The target was a pyridoxamine 5'-phosphate oxidase family protein from Actinomycetes.

Target sequence: MQDSPGLLCLEPAECLRLLDTVRIGRIVYTDRALPAVLPVTFVVRGGDLMIRTGPERRLAAATDTVVAFEADEFDDAGRRGWSVTAVGRAIAVTDPAERAEISALPLPAWAPAAQSTYLRIEIELLNGHRIESIEAPETAPCTDGTGPAAEPS

Starting binder: MRRGISREELRRYAQRMEEAFFRAARELGLSDEEAARLFLRVRPFMYLAMGKALEEERRRRRR

All structures and outcomes here were computed, so the rankings reflect predicted interfaces rather than measured affinities.

## Trial 1

The starting binder received L10N, R23S and Y47W. On its first helix, L10 lay against target E124 and L125, while R23 made no lasting contact. On its second, Y47 covered target T85, V87, L125 and N127 and hydrogen-bonded to N127.

The ranking was essentially unchanged, and the start remained the running best. W47 covered the same surface without the hydrogen bond, N10 kept only L125, and binder R7 lost its hold on target I123 and E124. The larger ring may have offset these losses.

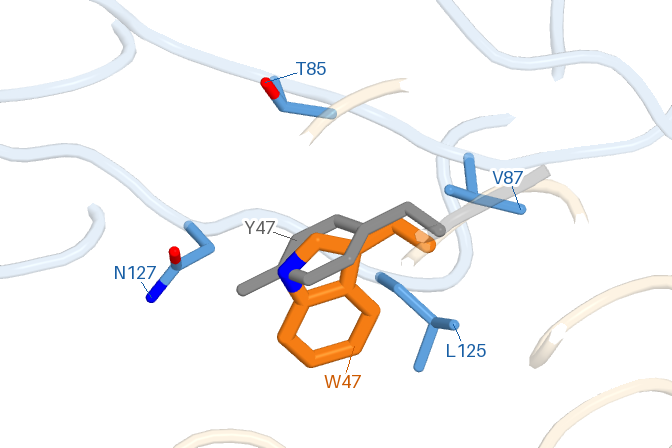
Y47W beside target T85, V87, L125 and N127, with the old side chain gray, the new one orange and the target's residues blue. Each close-up shows one of several predicted models, with close polar atoms joined by dashes; the discussion ignores those that don't recur across predictions.

## Trial 2

R43K changed a second-helix arginine that hydrogen-bonded to target S83, T85 and H129 and rested on T85.

Predicted affinity increased, making this the running best. Lysine bonded to the S83 backbone, T85 and H129, and added packing against H129. Its slimmer tip probably fitted these polar strand residues better than the broad guanidinium group, at the same charge.

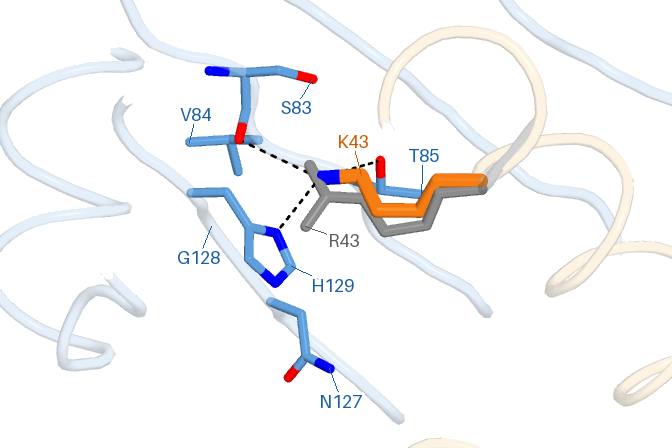
R43K among target S83, T85, N127 and H129.

## Trial 3

L48V, M50W and G51L altered the binder's second helix. L48 sat on target V28, Y29 and V67; M50 only grazed L125, and G51 skimmed V66 and V87.

The predicted effect was strongly negative, and the variant was dropped. It could not be placed reliably on the target. Shortening L48 while adding bulk nearby may have kept the helix from lying flat.

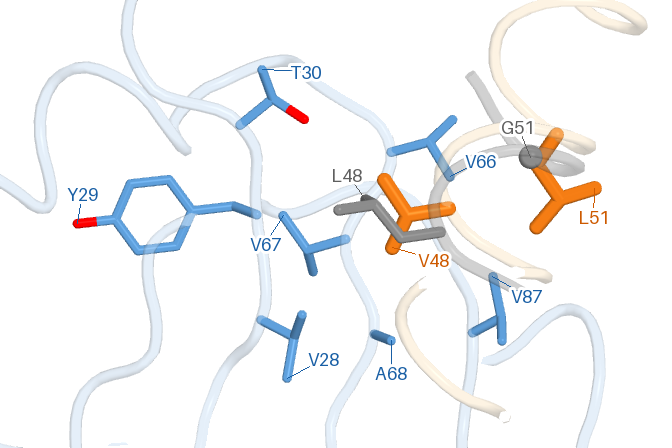
L48V and G51L near target V28, Y29, V66, V67 and V87.

## Trial 4

Next came E18T, R26W and K43H. Binder E18 hydrogen-bonded to target H129, R26 brushed P5, and K43 bonded to S83, T85 and H129.

This variant ranked far worse and was discarded. Its binding position was too uncertain to assign contacts. Threonine and histidine are shorter than the residues they replaced and might have failed to reach H129, though W26 could also have contributed.

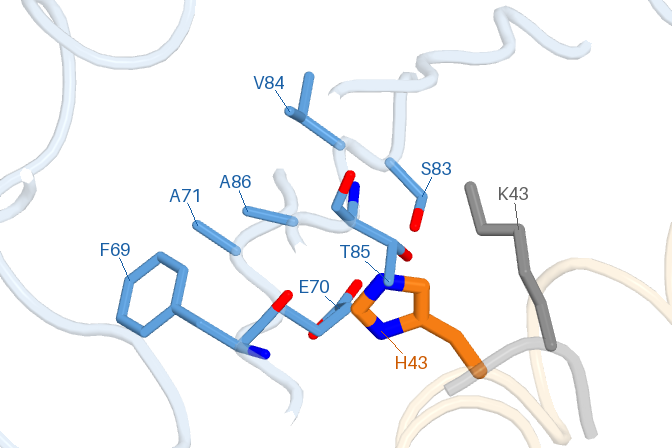
K43H, with the variant laid onto the earlier design's pose, near target E70, S83 and T85.

## Trial 5

Y13G removed a first-helix side chain that had no steady contact with the target.

Computed binding went up, and the mutation was kept. G13 made no contact either. Elsewhere, binder K43 gained a hydrogen bond to target S83, while L40 stopped packing on it. Glycine usually destabilizes helices, and these small shifts offered no clear explanation.

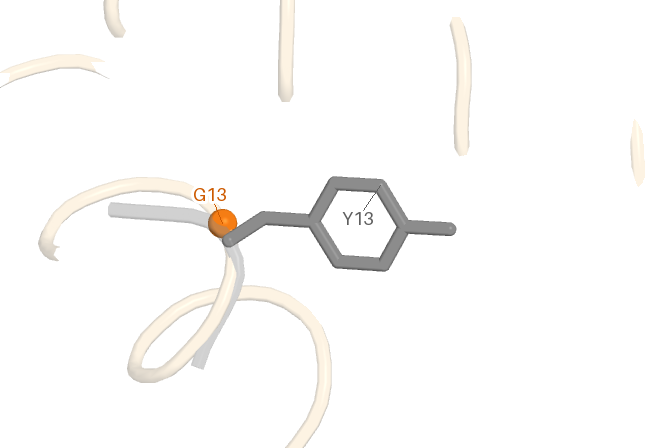
Y13G, with no target residue close enough to be drawn.

## Trial 6

K52Q neutralized a second-helix lysine that hydrogen-bonded to target T65 and leaned on V66.

Predicted affinity held steady, so the running best stood. Glutamine bonded instead to target T30 and the V66 backbone, apparently an even exchange.

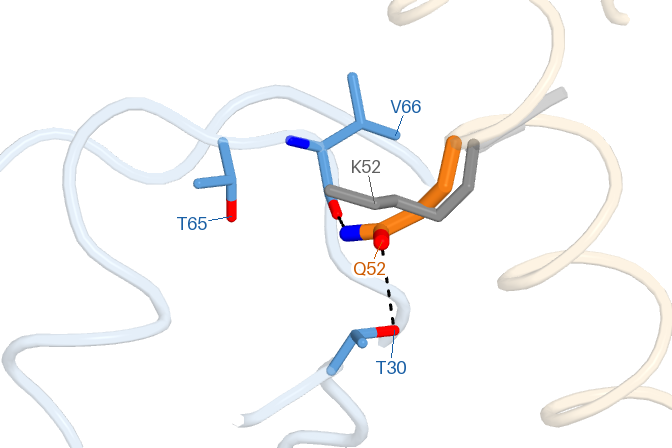
K52Q with target T30, T65 and V66.

## Trial 7

K52E reversed the charge of the same lysine, the partner of target T65 and V66.

The predicted effect was neutral, and the variant was not adopted. E52 hydrogen-bonded to target T30, and binder E19 picked up target M1. Charge seemed to matter little here, perhaps because the nearby threonines can both donate and accept hydrogen bonds.

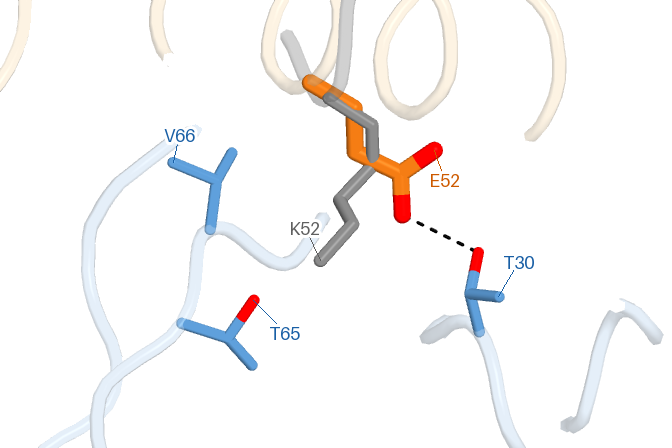
K52E with target T30, T65 and V66.

## Trial 8

K43R restored the original arginine in place of the lysine that bonded to target S83, T85 and H129 and packed on T85 and H129.

The design ranked worse, so lysine stayed. Arginine kept the hydrogen bonds and binder L40 regained target S83, but neither R43 nor binder F39 packed on H129. Together with trial 2, this suggested that a close fit against the histidine was lysine's advantage.

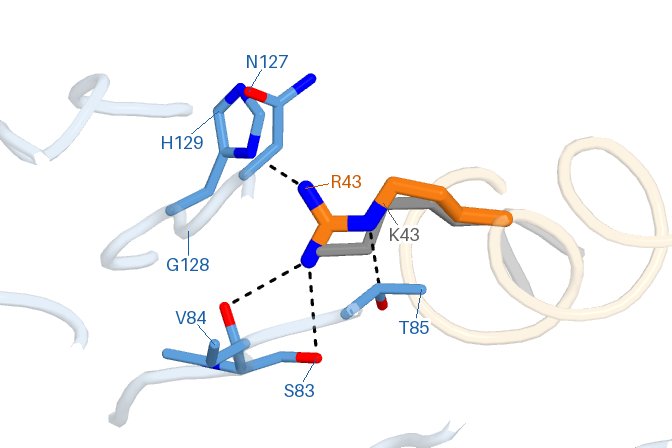
K43R among target S83, T85, N127 and H129.

## Trial 9

M17L and A20M, at first-helix positions without steady target contacts, were combined with K52E. Binder K52 still touched target T65 and V66.

The predicted effect was positive, and all three mutations entered the running best. E52 again bonded to target T30, while L17 and M20 stayed off the target. Binder E18 gained a bond to target H129 and L40 packed on S83, but R37 and K43 lost their bonds to G78 and S83, respectively. Since K52E alone had been neutral, the other mutations probably contributed, perhaps by adjusting how the helices packed together.

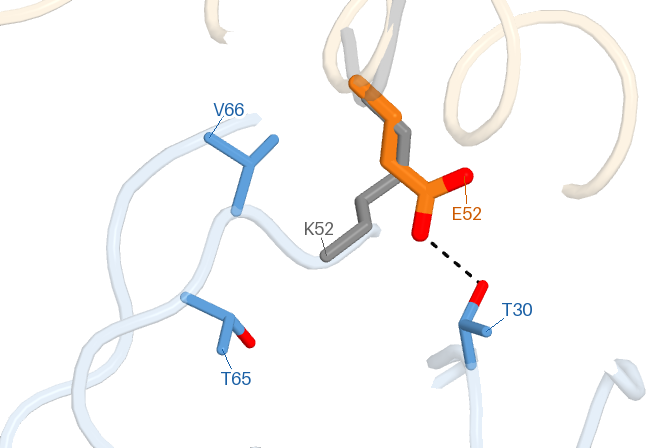
K52E beside target T30, T65 and V66.

## Trial 10

This trial combined R7E, F22Y and L40M. Binder R7 formed a salt bridge with target E124 and bonded to the I123 backbone. F22 rested on target S4, P5 and L7, and L40 nestled among L7, F74, S83, H129 and I131.

Computed binding went down, and the set was rejected. Y22 and M40 kept the old contacts, M40 added target W82, and binder R11 reached L125 and N127. E7, however, lost the salt bridge and backbone bond and put an acid against E124, a plausible cause of the decline.

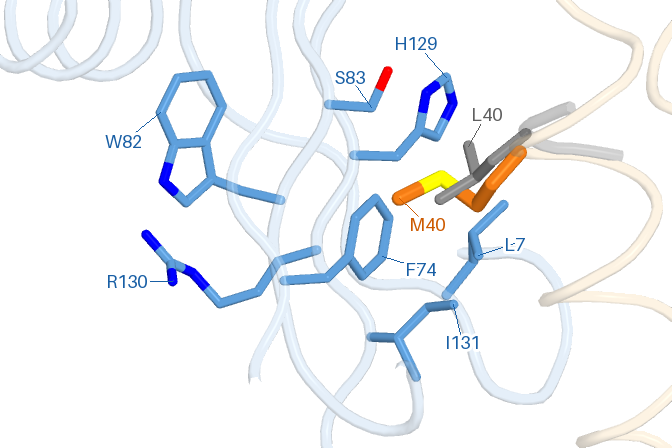
L40M among target L7, F74, W82, S83, H129 and I131.

## Trial 11

V42A trimmed a second-helix residue with no persistent target contact.

The variant ranked about level and was not kept. A42 also stayed clear of the target, which may explain the tolerance, although binder R37 drew near the similarly charged target R79.

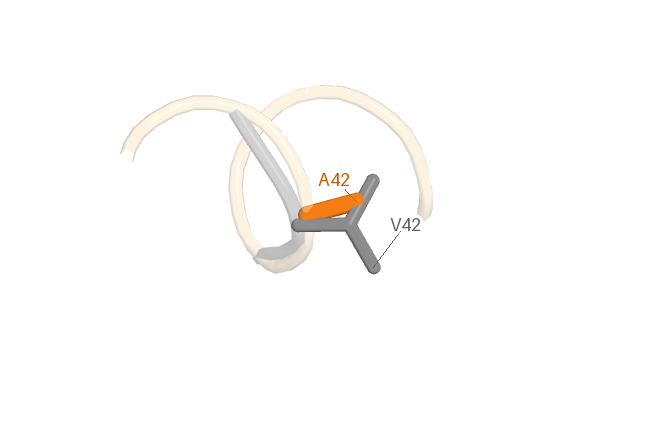
V42A, with no target residue near enough to show.

## Trial 12

R7H, F39W and E55F were tried together. Binder R7 and E55 formed salt bridges with target E124 and R89, respectively. E55 also touched V66, and F39 lay on target L7 and H129.

Predicted affinity decreased sharply, leaving the running best in place. H7 bonded only to the E124 backbone, F55 kept only V66, and W39 hardly met its former partners. Lost charge pairing and poorer packing could each have contributed.

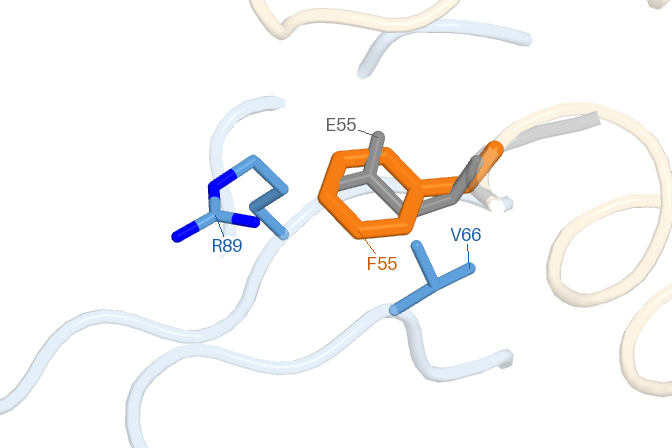
E55F beside target V66 and R89.

## Trial 13

D32Y replaced an aspartate, early in the binder's second helix, that touched target P5.

Computed binding barely moved, and D32 was retained. Tyrosine packed on target S4 and P5 and bonded to the S4 backbone, while binder R37 engaged G78 and R79. But binder E18 lost its bonds to S4 and H129, and F22 shifted from S4 to target M1. The gains and losses seemed to cancel.

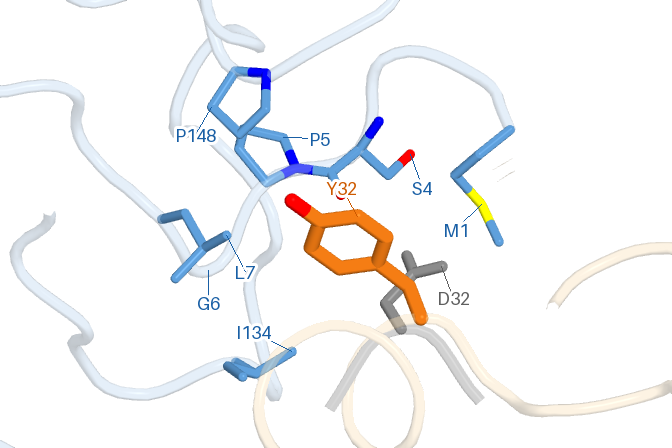
D32Y near target S4, P5, G6 and L7.

## Trial 14

The mutations were E18R, L48I and E55I. Binder E18 bonded to target S4 and H129, L48 sat on V28, Y29 and V67, and E55 paired with R89 beside V66.

The result ranked much worse and was set aside. R18 kept only S4, I48 traded Y29 for A68, and I55 retained V66 without the salt bridge. Binder F39 also left H129. The lost polar contacts were likely costly, and β-branched isoleucines may have suited the helix poorly.

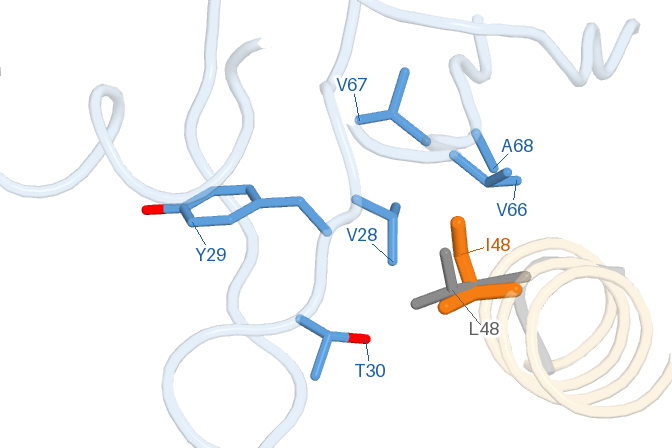
L48I with target V28, Y29, V67 and A68.

## Trial 15

L48F enlarged the binder leucine lying on target V28, Y29 and V67.

There was no appreciable change in predicted affinity, and leucine stayed. Phenylalanine kept those contacts and added target T30. This largely hydrophobic patch apparently had room for a ring without rewarding it.

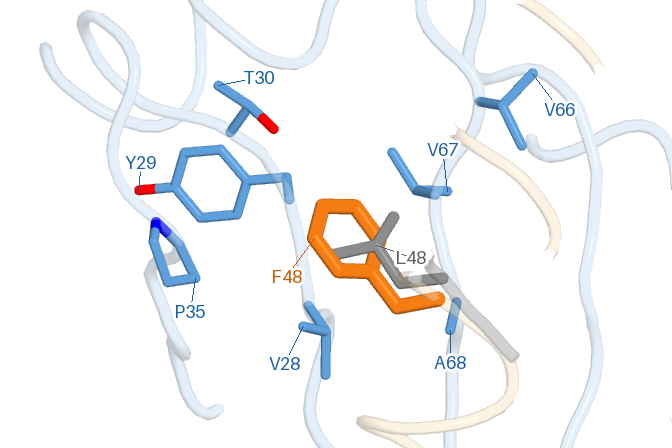
L48F with target V28, Y29, T30 and V67.

## Trial 16

I5V, A36M and G51Y came together. Binder I5, in the opening loop, touched target V66. On the second helix, A36 met target L7, and G51 only skirted V66 and V87.

Computed binding went down steeply, and none was carried forward. M36 spread across target P5, G6, L7 and I134, and Y51 reached V66, V87 and E124, bonding to the last. However, V5 lost contact, and binder R7 lost its salt bridge, Y47 its packing on V87, and E55 its packing on V66. The tyrosine may have crowded out established contacts.

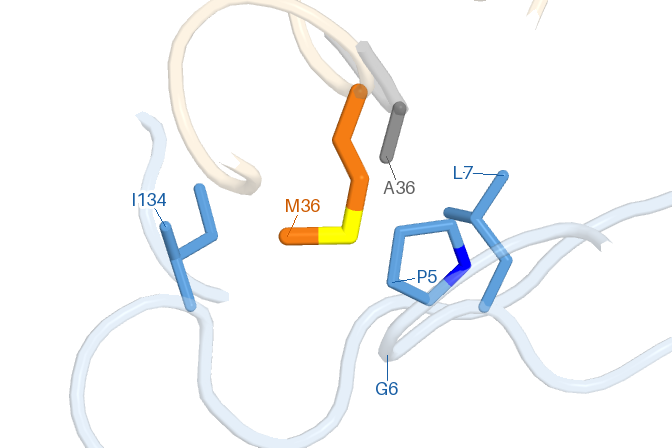
A36M beside target P5, G6, L7 and I134.

## Trial 17

F22Y and R26K were joined by E55K. Binder F22 covered target S4, P5 and L7, R26 had no stable partner, and E55 touched V66 and paired with R89.

The predicted effect was large and negative, so the running best stood. Y22 added a bond to the P5 backbone, K26 remained unengaged, and binder F39 lost H129. K55 kept V66 but replaced the acid facing target R89 with a positive charge, the likeliest liability.

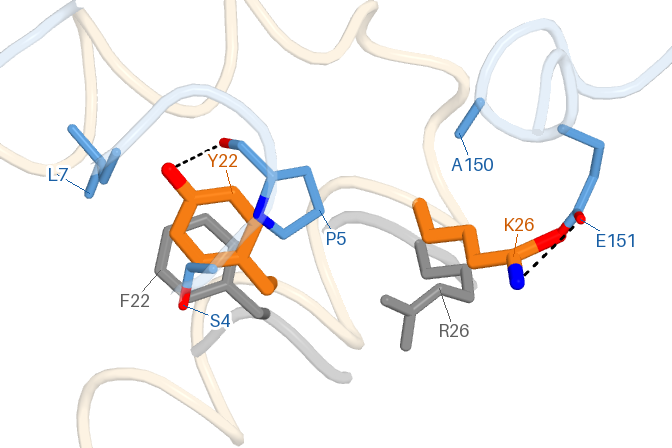
F22Y and R26K near target S4, P5 and L7.

## Trial 18

This variant carried L10F, F45M and R58Y. Binder L10 touched target E124 and L125, F45 lay across V28, P35 and V37, and R58 had no consistent contact.

Predicted affinity decreased markedly, and the mutations were abandoned. F10 kept the leucine's partners and Y58 stayed unengaged, but M45 touched only P35, and binder I5 left V66. Flexible methionine probably covered the valines less well than a flat ring.

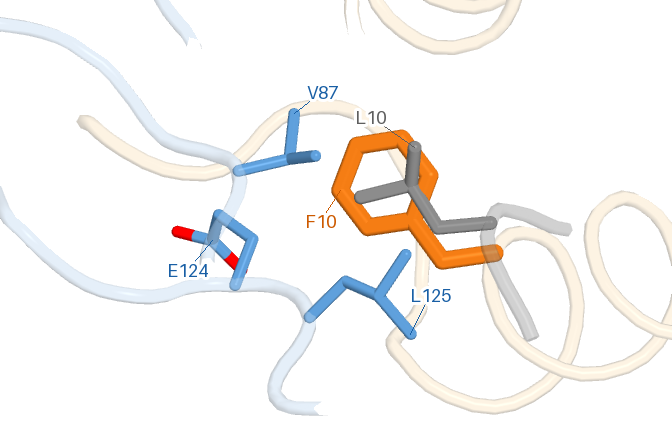
L10F beside target V87, E124 and L125.

## Trial 19

M1S, E19R and F45Y were introduced together. Binder M1, in the opening loop, and E19, on the first helix, lacked steady target contacts. F45 lay on target V28, P35 and V37.

The design ranked better and became the running best. Y45 preserved the ring's contacts with no new hydrogen bond, and S1 and R19 stayed off the target. The contacts did not explain the gain, and no single mutation could be credited.

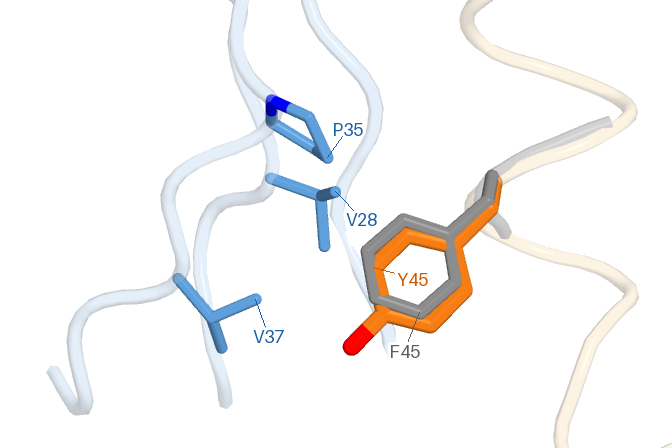
F45Y against target V28, P35 and V37.

## What the predictions favor

The best design overall came from trial 19 and ranked far better than the start, with a confidently predicted interface. It carried M1S, Y13G, M17L, E19R, A20M, R43K, F45Y and K52E.

Final binder: SRRGISREELRRGAQRLERMFFRAARELGLSDEEAARLFLRVKPYMYLAMGEALEEERRRRRR

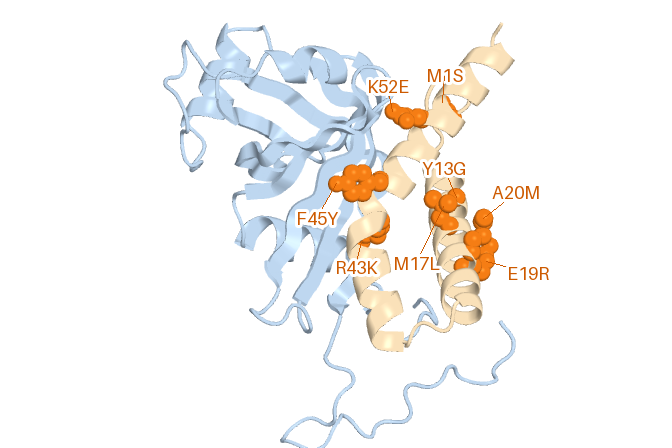
The whole final complex, with the target pale blue, the binder pale orange and side chains that differ from the start as orange spheres.

The predictions favored a second helix laying hydrophobic side chains across the target's strands. That meant F39 and L40 near target L7 and H129, an aromatic at 45 over V28, P35 and V37, another at 47 over T85, V87 and L125, and leucine or phenylalanine at 48. On the first helix, L10 covered target L125 and F22 covered P5 and L7.

The clearest polar preference was lysine over arginine at binder position 43, against target H129. The predictions also supported keeping binder R7 opposite target E124, E55 opposite R89, and E18 near S4 and H129. Position 52 accepted positive, neutral or negative polar side chains.

Changes to avoid included removing those charge pairs, losing the ring at 45, and putting bulk at G51, although each was tested only alongside other mutations. Extra contacts alone, as with D32Y and L48F, did not raise predicted affinity.